# Editing an antibody Fv against an MBL fold metallo-hydrolase

The target was an MBL fold metallo-hydrolase from Enterobacteriaceae, possibly a single domain of it: MTKATFTGCQFINNGIGIVASGDVQLEAHDTLFQGNGKAVLIDSGIPEELAPLFKEGVDINKVRQLIEETRHTPEPQPEKIAQKLWKSGLSSWIANGANTVTVATAIIEFVKFLAR

The starting antibody Fv, numbered sequentially along its heavy (H:) and light (L:) chains, was: VH: QVQLQQSGPRLVRPSQTLSLTCAISGDSINTMFQDWSWIRQSPSRGLEWLGRTLYLSAFFNDYAVSVKSRITVNPDTSRNQFTLQLNSVTPEDTALYYCARRDLYYEGGAFDYWGQGTLVTVSS VL: QSALTQPASVSGSPGQSITISCTGTSSNIGYTNRVSWYQQHPDKAPKVLLYDVSKRPSGVSSRFSGSKSGNTASLTISGLQAEDQADYHCSSYAKGRQIVFGGGTKLTVL

Modelled complex:
Amino acid sequence: MTKATFTGCQFINNGIGIVASGDVQLEAHDTLFQGNGKAVLIDSGIPEELAPLFKEGVDINKVRQLIEETRHTPEPQPEKIAQKLWKSGLSSWIANGANTVTVATAIIEFVKFLAR
Amino acid sequence: QVQLQQSGPRLVRPSQTLSLTCAISGDSINTMFQDWSWIRQSPSRGLEWLGRTLYLSAFFNDYAVSVKSRITVNPDTSRNQFTLQLNSVTPEDTALYYCARRDLYYEGGAFDYWGQGTLVTVSS
Amino acid sequence: QSALTQPASVSGSPGQSITISCTGTSSNIGYTNRVSWYQQHPDKAPKVLLYDVSKRPSGVSSRFSGSKSGNTASLTISGLQAEDQADYHCSSYAKGRQIVFGGGTKLTVL
Repeated sequence: MTKATFTGCQFINNGIGIVASGDVQLEAHDTLFQGNGKAVLIDSGIPEELAPLFKEGVDINKVRQLIEETRHTPEPQPEKIAQKLWKSGLSSWIANGANTVTVATAIIEFVKFLAR
Repeated sequence: QVQLQQSGPRLVRPSQTLSLTCAISGDSINTMFQDWSWIRQSPSRGLEWLGRTLYLSAFFNDYAVSVKSRITVNPDTSRNQFTLQLNSVTPEDTALYYCARRDLYYEGGAFDYWGQGTLVTVSS
Repeated sequence: QSALTQPASVSGSPGQSITISCTGTSSNIGYTNRVSWYQQHPDKAPKVLLYDVSKRPSGVSSRFSGSKSGNTASLTISGLQAEDQADYHCSSYAKGRQIVFGGGTKLTVL
């Protein structure tokens, strides 16, 4: 269980103001959310859009960490994301019918959705 | 502009395979994050999702638990269509069958385009 | 049995507001905000009214609003009109990459 508390913070003009995933309790006190695409996203699983790419039991936090890293990478390249999949150990959890390029491509496209 | 046109037999005998086709126009079956589903409706069960094929640079299928042992959904990119096969049907499979698109990108996973429906009767 | 529970019927007079409930579990409604509502007139395919609990597609009247609390989602129709007489279905994404529907609600405008 991870607990995160934000007091007196401002989340202004973000795509998503706060993202919490996994087993998380979130508290926000005296906090301003303005101009965000979404103020808060609480998600206990892999995004529905990407869930079929992974085997059951995959490390959800590693998947979400890779998504977040990709979101902060200018012009992400499928081969670079595929290398991260290998380094993180996620490549052995890729579903049948997919490979690291398939997964990398889907993550890059998913990140484009988030930026909207 | 997106249109889903269904075809297939309307009468199927028990123990046979129900096969339906959904032809897509105004969109491509291999569009990222587009879900192409089969849904049926009966007076006793209401709407019931059966399964889907989803494009994520390759096609991935998911099926409802209740029919998983009997169902196949097949995408066909060359004809821009997808099919339903439901094996070993019984009279309980009698229903109005729809194909539908679910847009994970713009509509948050809602079924925004539906075929015209095909009433399939399973009877001897 | 439908995975999501809706009242079988509701009724209201023109100009009134009504609310249709959709109750599931922590494995569907309580698991996700991927909850949608559909309107279905006789002999027609369902038409999406709301997605992501409360968002309206382009062309859907602001008279339709939605909310969710715990395992229950709600559709509210304000300013009832004769054309609102239809069946209403809720749907939710569910754990295990499943999609589930409610049993449907017949709305009568009297």

All structures and outcomes here were predicted rather than measured, and real binding may differ.

Trial 1. The edits were H:Leu56 to His and H:Tyr105 to Asp. The leucine had rested against target Pro52 and Leu53, and the tyrosine against target Phe113. Computed binding went down sharply, and the starting design remained the running best. The complex could not be modelled reliably. Putting polar groups at two hydrophobic contacts was a likely cause, though neither edit could be blamed alone.

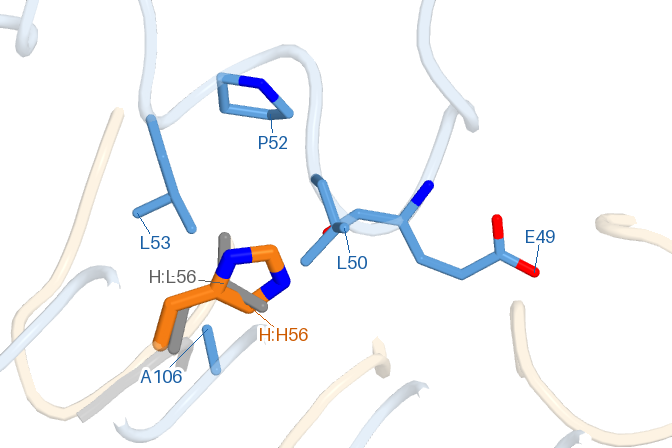
H:Leu56 to His, with the old side chain in gray, the new one in orange and target residues, including Pro52 and Leu53, in blue. Dashes in these pictures mark polar contacts in a single prediction; the text counts only contacts that most of the models share.

Trial 2. H:Leu56 to Asn was paired with L:Arg34 to Asn. The leucine had touched target Pro52 and Leu53, while the arginine had formed salt bridges with target Glu48 and Glu49. The pair was predicted to impair binding severely and was dropped. No dependable binding geometry emerged. Asparagine offers neither a hydrophobic surface nor a positive charge, so either replacement may have hurt.

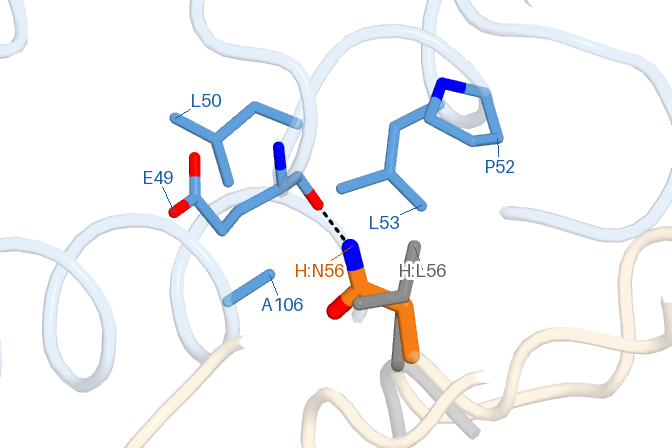
H:Leu56 to Asn, shown with target Glu49, Pro52 and Leu53.

Trial 3. This trial combined H:Leu56 to Ile, at the contact with target Pro52 and Leu53, and H:Tyr106 to Ser, where the ring had leaned on target Arg116. Computed binding went up, and both edits entered the running best. Isoleucine kept leucine's partners, whereas serine only grazed target Phe113. Salt bridges appeared elsewhere, from H:Arg52 to target Glu48 and from L:Lys95 to target Asp43. Reshaping one side chain and shrinking another may have let the antibody settle closer to these acidic residues, but the edits' contributions could not be separated.

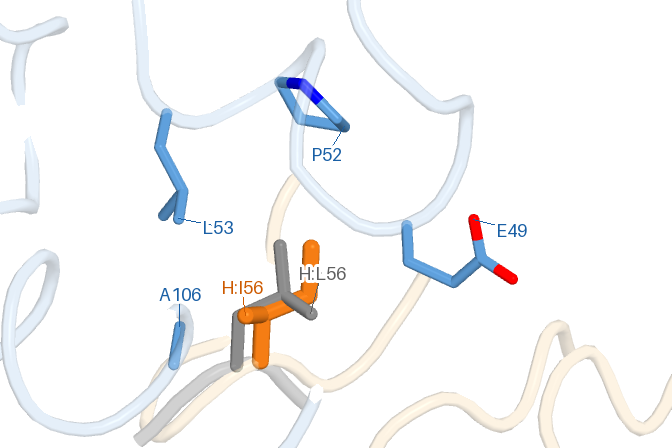
H:Leu56 to Ile, beside target Pro52 and Leu53.

Trial 4. H:Ser57 to Phe enlarged a residue that had only brushed target Thr102 and Thr105. The result was inferior to the running best by the score, so serine stayed. The new ring lay against target Thr102, Thr105 and Ala106, and H:Phe33 gained contact with target Leu50, but H:Met32 lost target Ala106. The ring may have competed with the methionine for space, making its added contacts a poor trade.

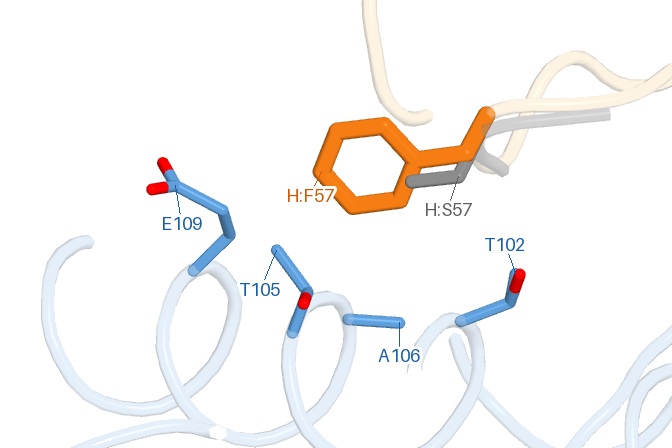
H:Ser57 to Phe, with target Thr102, Thr105 and Ala106.

Trial 5. H:Tyr105 to Pro replaced the CDR-H3 aromatic ring that had met target Phe113. This edit was predicted to improve binding greatly and was carried forward. Proline touched both Phe113 and Glu49 of the target. H:Phe33 also reached target Leu50 and Phe113, although the salt bridge from L:Lys95 to target Asp43 disappeared. Proline restricts the backbone, so it may have held the loop in a suitable shape while leaving room for H:Phe33 to fit more closely.

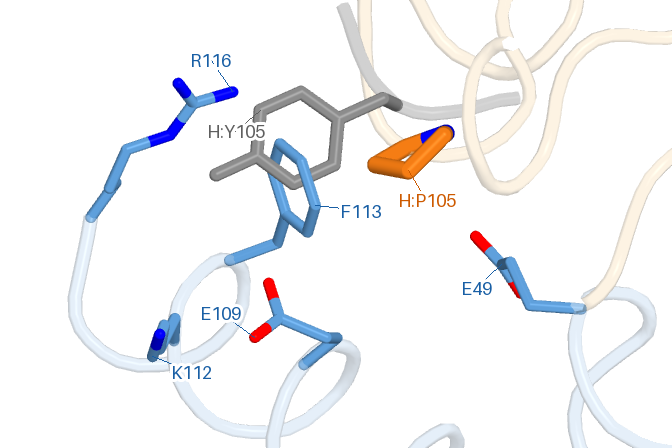
H:Tyr105 to Pro, with target Glu49, Phe113 and Arg116.

Trial 6. H:Arg52 to Lys and L:Arg34 to Lys were made together. Both arginines had formed salt bridges with target Glu48, and L:Arg34 also with target Glu49. Computed binding went down steeply, and the arginines were retained. L:Lys34 preserved its bridges, but H:Lys52 made no consistent contact with the target. Lysine is shorter and offers fewer hydrogen bonds than arginine, which may explain the missing bridge. The contacts pointed toward the heavy-chain edit without isolating it.

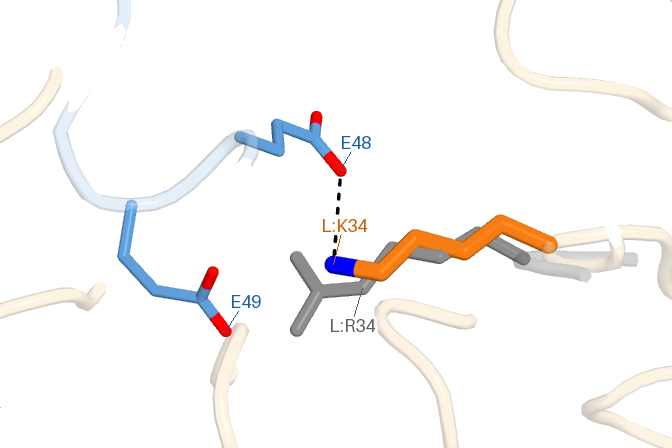
L:Arg34 to Lys, facing target Glu48 and Glu49.

Trial 7. H:Phe33 to Tyr added a hydroxyl to a CDR-H1 ring that had sat among target Glu49, Leu50, Ala106, Glu109, Phe110 and Phe113. The edit was predicted to impair binding and was not kept. Tyrosine formed a hydrogen bond to the backbone of target Ala106 but no longer packed against that residue or Leu50, and H:Pro105 lost target Glu49. The new bond apparently did not repay the disturbed hydrophobic fit.

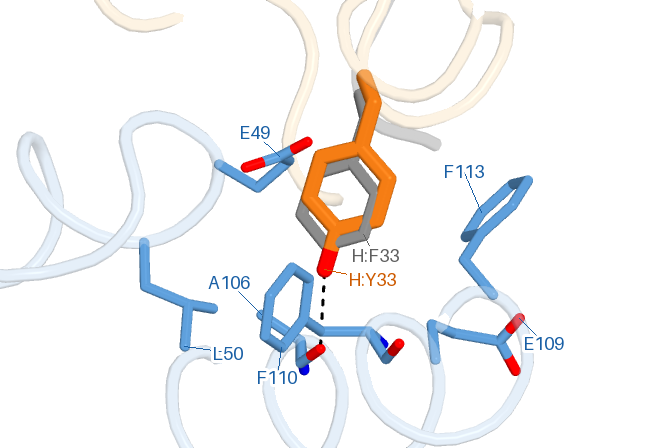
H:Phe33 to Tyr, among target Leu50, Ala106, Phe110 and Phe113.

Trial 8. L:Tyr93 to Phe removed the hydroxyl from a CDR-L3 residue lying against target Glu48. By the score this variant was inferior, and the running best stood. The ring still touched Glu48, but the salt bridge from H:Arg52 to that glutamate was lost. The hydroxyl may have helped organize the polar groups around the target's negative charge.

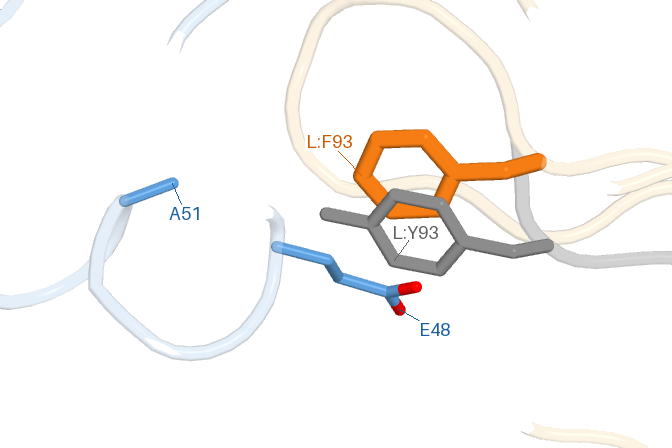
L:Tyr93 to Phe, near target Glu48 and Ala51.

Trial 9. H:Phe33 to Met put a flexible chain in place of the ring that had reached from target Glu49 and Leu50 to the helix bearing Ala106 through Phe113. Computed binding went down by a wide margin, so phenylalanine stayed. Methionine kept target Glu49, Ala106, Glu109 and Phe110 but missed Leu50 and Phe113, and H:Pro105 again lost target Glu49. Hydrophobic character alone seemed insufficient at a site suited to a broad, rigid ring.

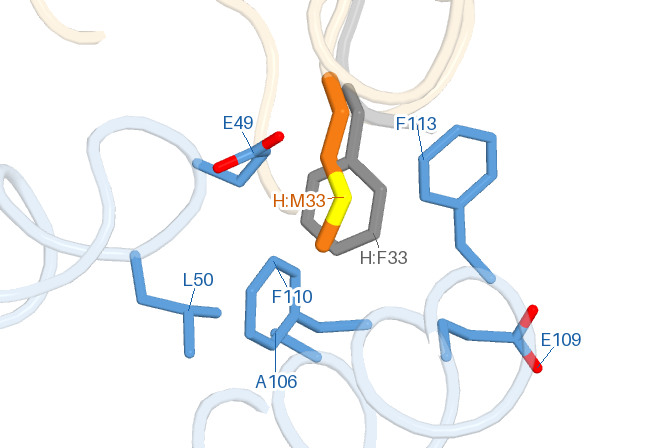
H:Phe33 to Met, with target Leu50, Ala106, Phe110 and Phe113.

Trial 10. Two CDR-H3 edits came together, H:Arg102 to His and H:Pro105 to Trp. The arginine had formed a salt bridge with target Glu48, and the proline had touched target Glu49 and Phe113. The combination was far inferior by the score and was discarded. The antibody's placement was too uncertain to read contacts from. Histidine is mostly neutral and tryptophan much bulkier than proline, so lost charge, crowding or a change in loop shape could each have contributed.

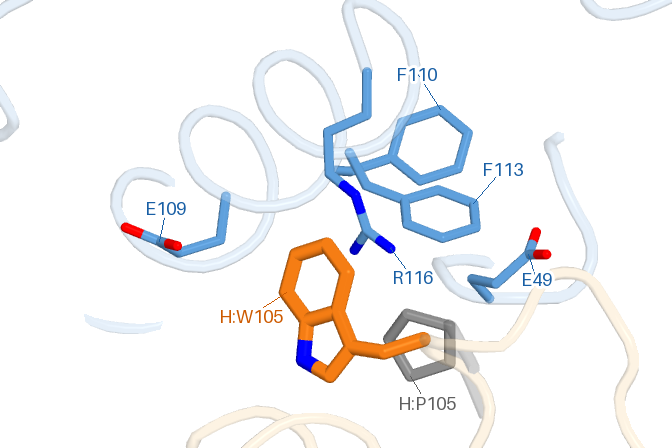
H:Pro105 to Trp, shown with target Glu49, Phe110 and Phe113.

Trial 11. H:Pro105 to Val exchanged the residue touching target Glu49 and Phe113 for another compact, nonpolar one. Computed binding went down, leaving proline in place. Valine met the same target residues, but H:Phe33 lost target Leu50. This fitted the idea that proline's value lay partly in shaping the loop and the packing nearby.

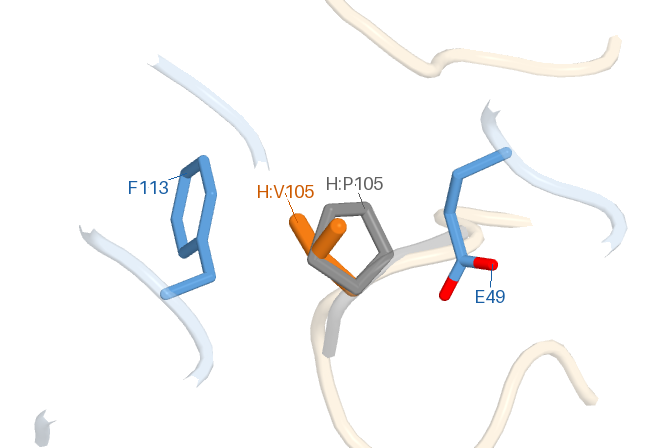
H:Pro105 to Val, beside target Glu49 and Phe113.

Trial 12. H:Phe33 to Gly removed the side chain that had nestled against target Leu50, Phe110, Phe113 and their neighbours. It was predicted to impair binding heavily and was set aside. Glycine had no stable contact with the target. H:Ile56 picked up target Glu49, while H:Phe60 lost target Gly97. Those shifts probably could not make up for the hydrophobic surface left uncovered.

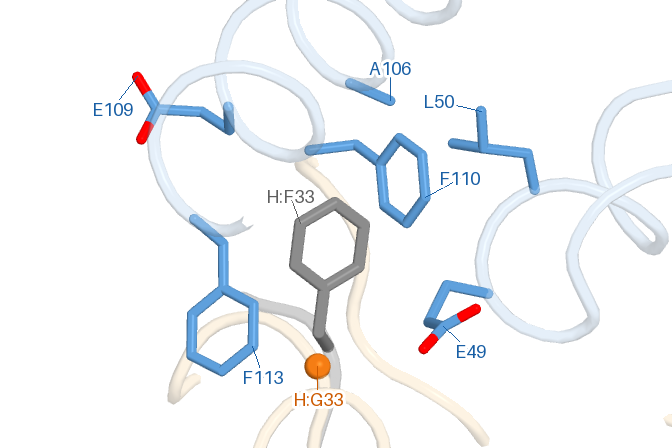
H:Phe33 to Gly, with target Glu49, Leu50, Phe110 and Phe113.

Trial 13. H:Ile56 to Thr altered the CDR-H2 residue that had covered target Pro52 and Leu53. The variant was inferior by the score, and isoleucine was retained. Threonine held on to Leu53 but not Pro52, and neighbouring H:Ser57 came against target Thr102. Threonine branches like isoleucine but is smaller and more polar, so it likely covered this nonpolar patch less well.

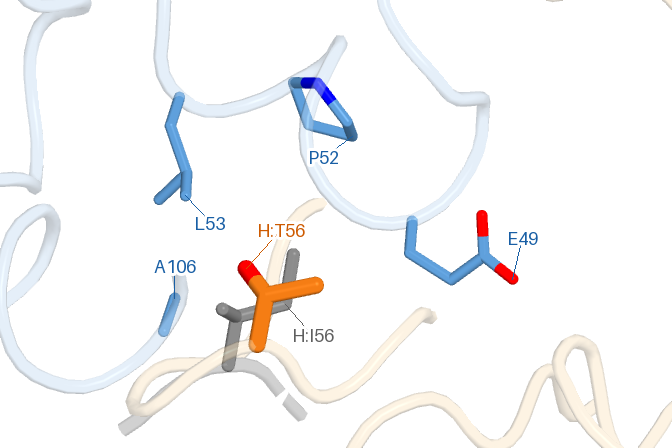
H:Ile56 to Thr, next to target Pro52 and Leu53.

Trial 14. L:Arg97 to Met took the charge off a CDR-L3 side chain that had lain along target Ala51 and Pro52. Computed binding went down markedly, and the edit was dropped. Methionine touched the same residues, so the contacts did not explain the result. A loss of longer-range attraction to the target's nearby glutamates was one possibility.

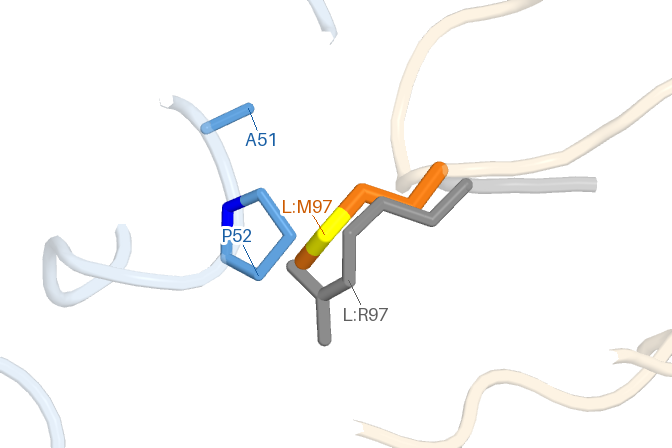
L:Arg97 to Met, alongside target Ala51 and Pro52.

Trial 15. H:Leu54 to Arg was combined with H:Arg102 to Asn. The leucine had made only faint contact with target Pro52, whereas the arginine had formed a salt bridge with target Glu48. Together the edits were predicted to impair binding greatly, and neither was kept. H:Arg54 formed a salt bridge with Glu48, hydrogen-bonded to its backbone and pressed against Pro52, while H:Asn102 found no lasting partner. The negatively charged H:Asp35 was no longer close to Glu48, but L:Arg34 lost its bridge to that residue and H:Pro105 lost target Glu49. Supplying the positive charge from another loop may have upset the wider network, though the two edits were not tested apart.

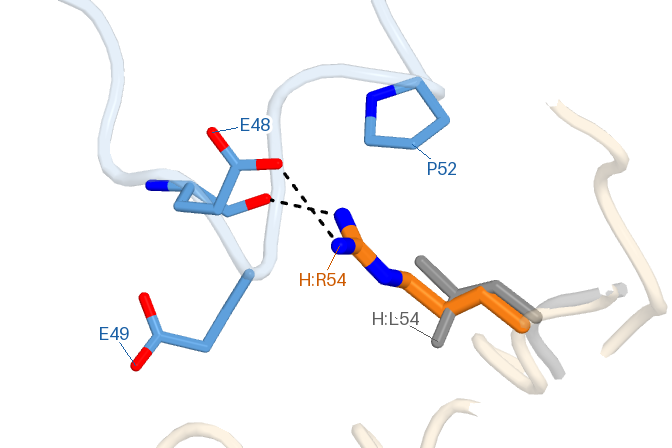
H:Leu54 to Arg, with target Glu48, Glu49 and Pro52.

Trial 16. H:Ile56 to Lys introduced a charge where isoleucine had met target Pro52 and Leu53. By the score the result was far inferior, and the running best was unchanged. The prediction gave no trustworthy arrangement of the complex. Despite the target's nearby acidic residues, this position faced a nonpolar patch, where burying a charge would probably be costly.

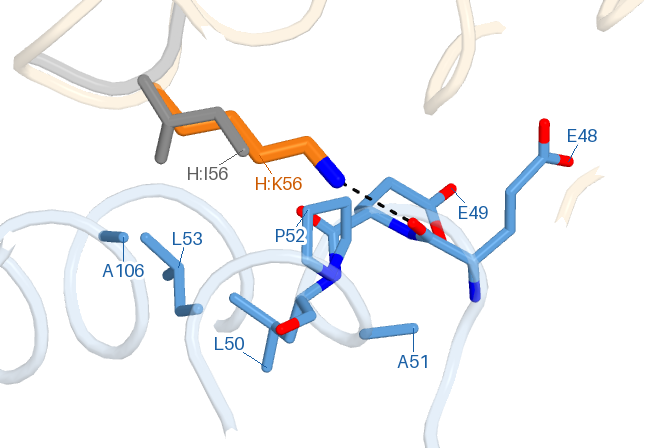
H:Ile56 to Lys, shown with target Glu48, Glu49, Pro52 and Leu53.

The best design overall came from trial 5 and carried H:Leu56 to Ile, H:Tyr105 to Pro and H:Tyr106 to Ser. It was far superior to the starting design by the score, and its interface was predicted with confidence.

Its sequence was: VH: QVQLQQSGPRLVRPSQTLSLTCAISGDSINTMFQDWSWIRQSPSRGLEWLGRTLYISAFFNDYAVSVKSRITVNPDTSRNQFTLQLNSVTPEDTALYYCARRDLPSEGGAFDYWGQGTLVTVSS VL: QSALTQPASVSGSPGQSITISCTGTSSNIGYTNRVSWYQQHPDKAPKVLLYDVSKRPSGVSSRFSGSKSGNTASLTISGLQAEDQADYHCSSYAKGRQIVFGGGTKLTVL

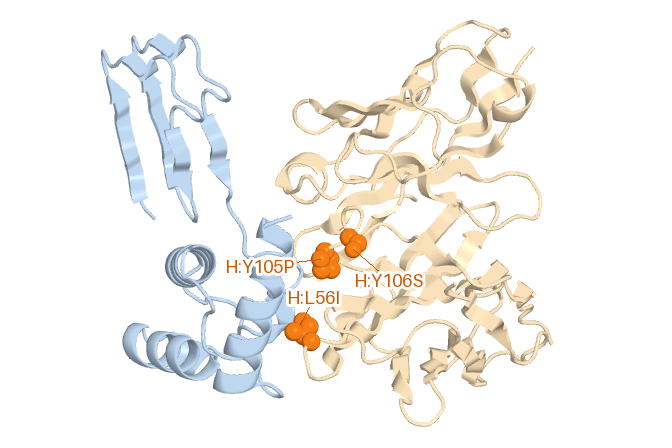
The whole final complex, with the target in pale blue, the binder in pale orange and the side chains that differ from the start as orange spheres.

Against this target, the predictions favored closely fitted hydrophobic residues beside a cluster of positive charges. H:Phe33 covered target Leu50 and the helix face bearing Ala106, Phe110 and Phe113, where its plain aromatic ring was preferred to tyrosine, methionine or glycine. Nearby, the compact, rigid H:Pro105 was preferred to tyrosine or valine. Target Pro52 and Leu53 suited the aliphatic H:Ile56, accompanied by H:Phe60, which was never varied. H:Ser106 arrived together with that isoleucine, so its own value remained unknown.

Around target Glu48 and Glu49, the predictions favored keeping H:Arg52, H:Arg102 and L:Arg34, although each was changed only alongside another edit. Single edits supported keeping the hydroxyl of L:Tyr93 and the charged side chain of L:Arg97. The changes to avoid, by these predictions, were polar or charged replacements for H:Ile56, a bulky ring in place of H:Ser57, and removing, shortening or relocating the arginines around the target's acidic loop.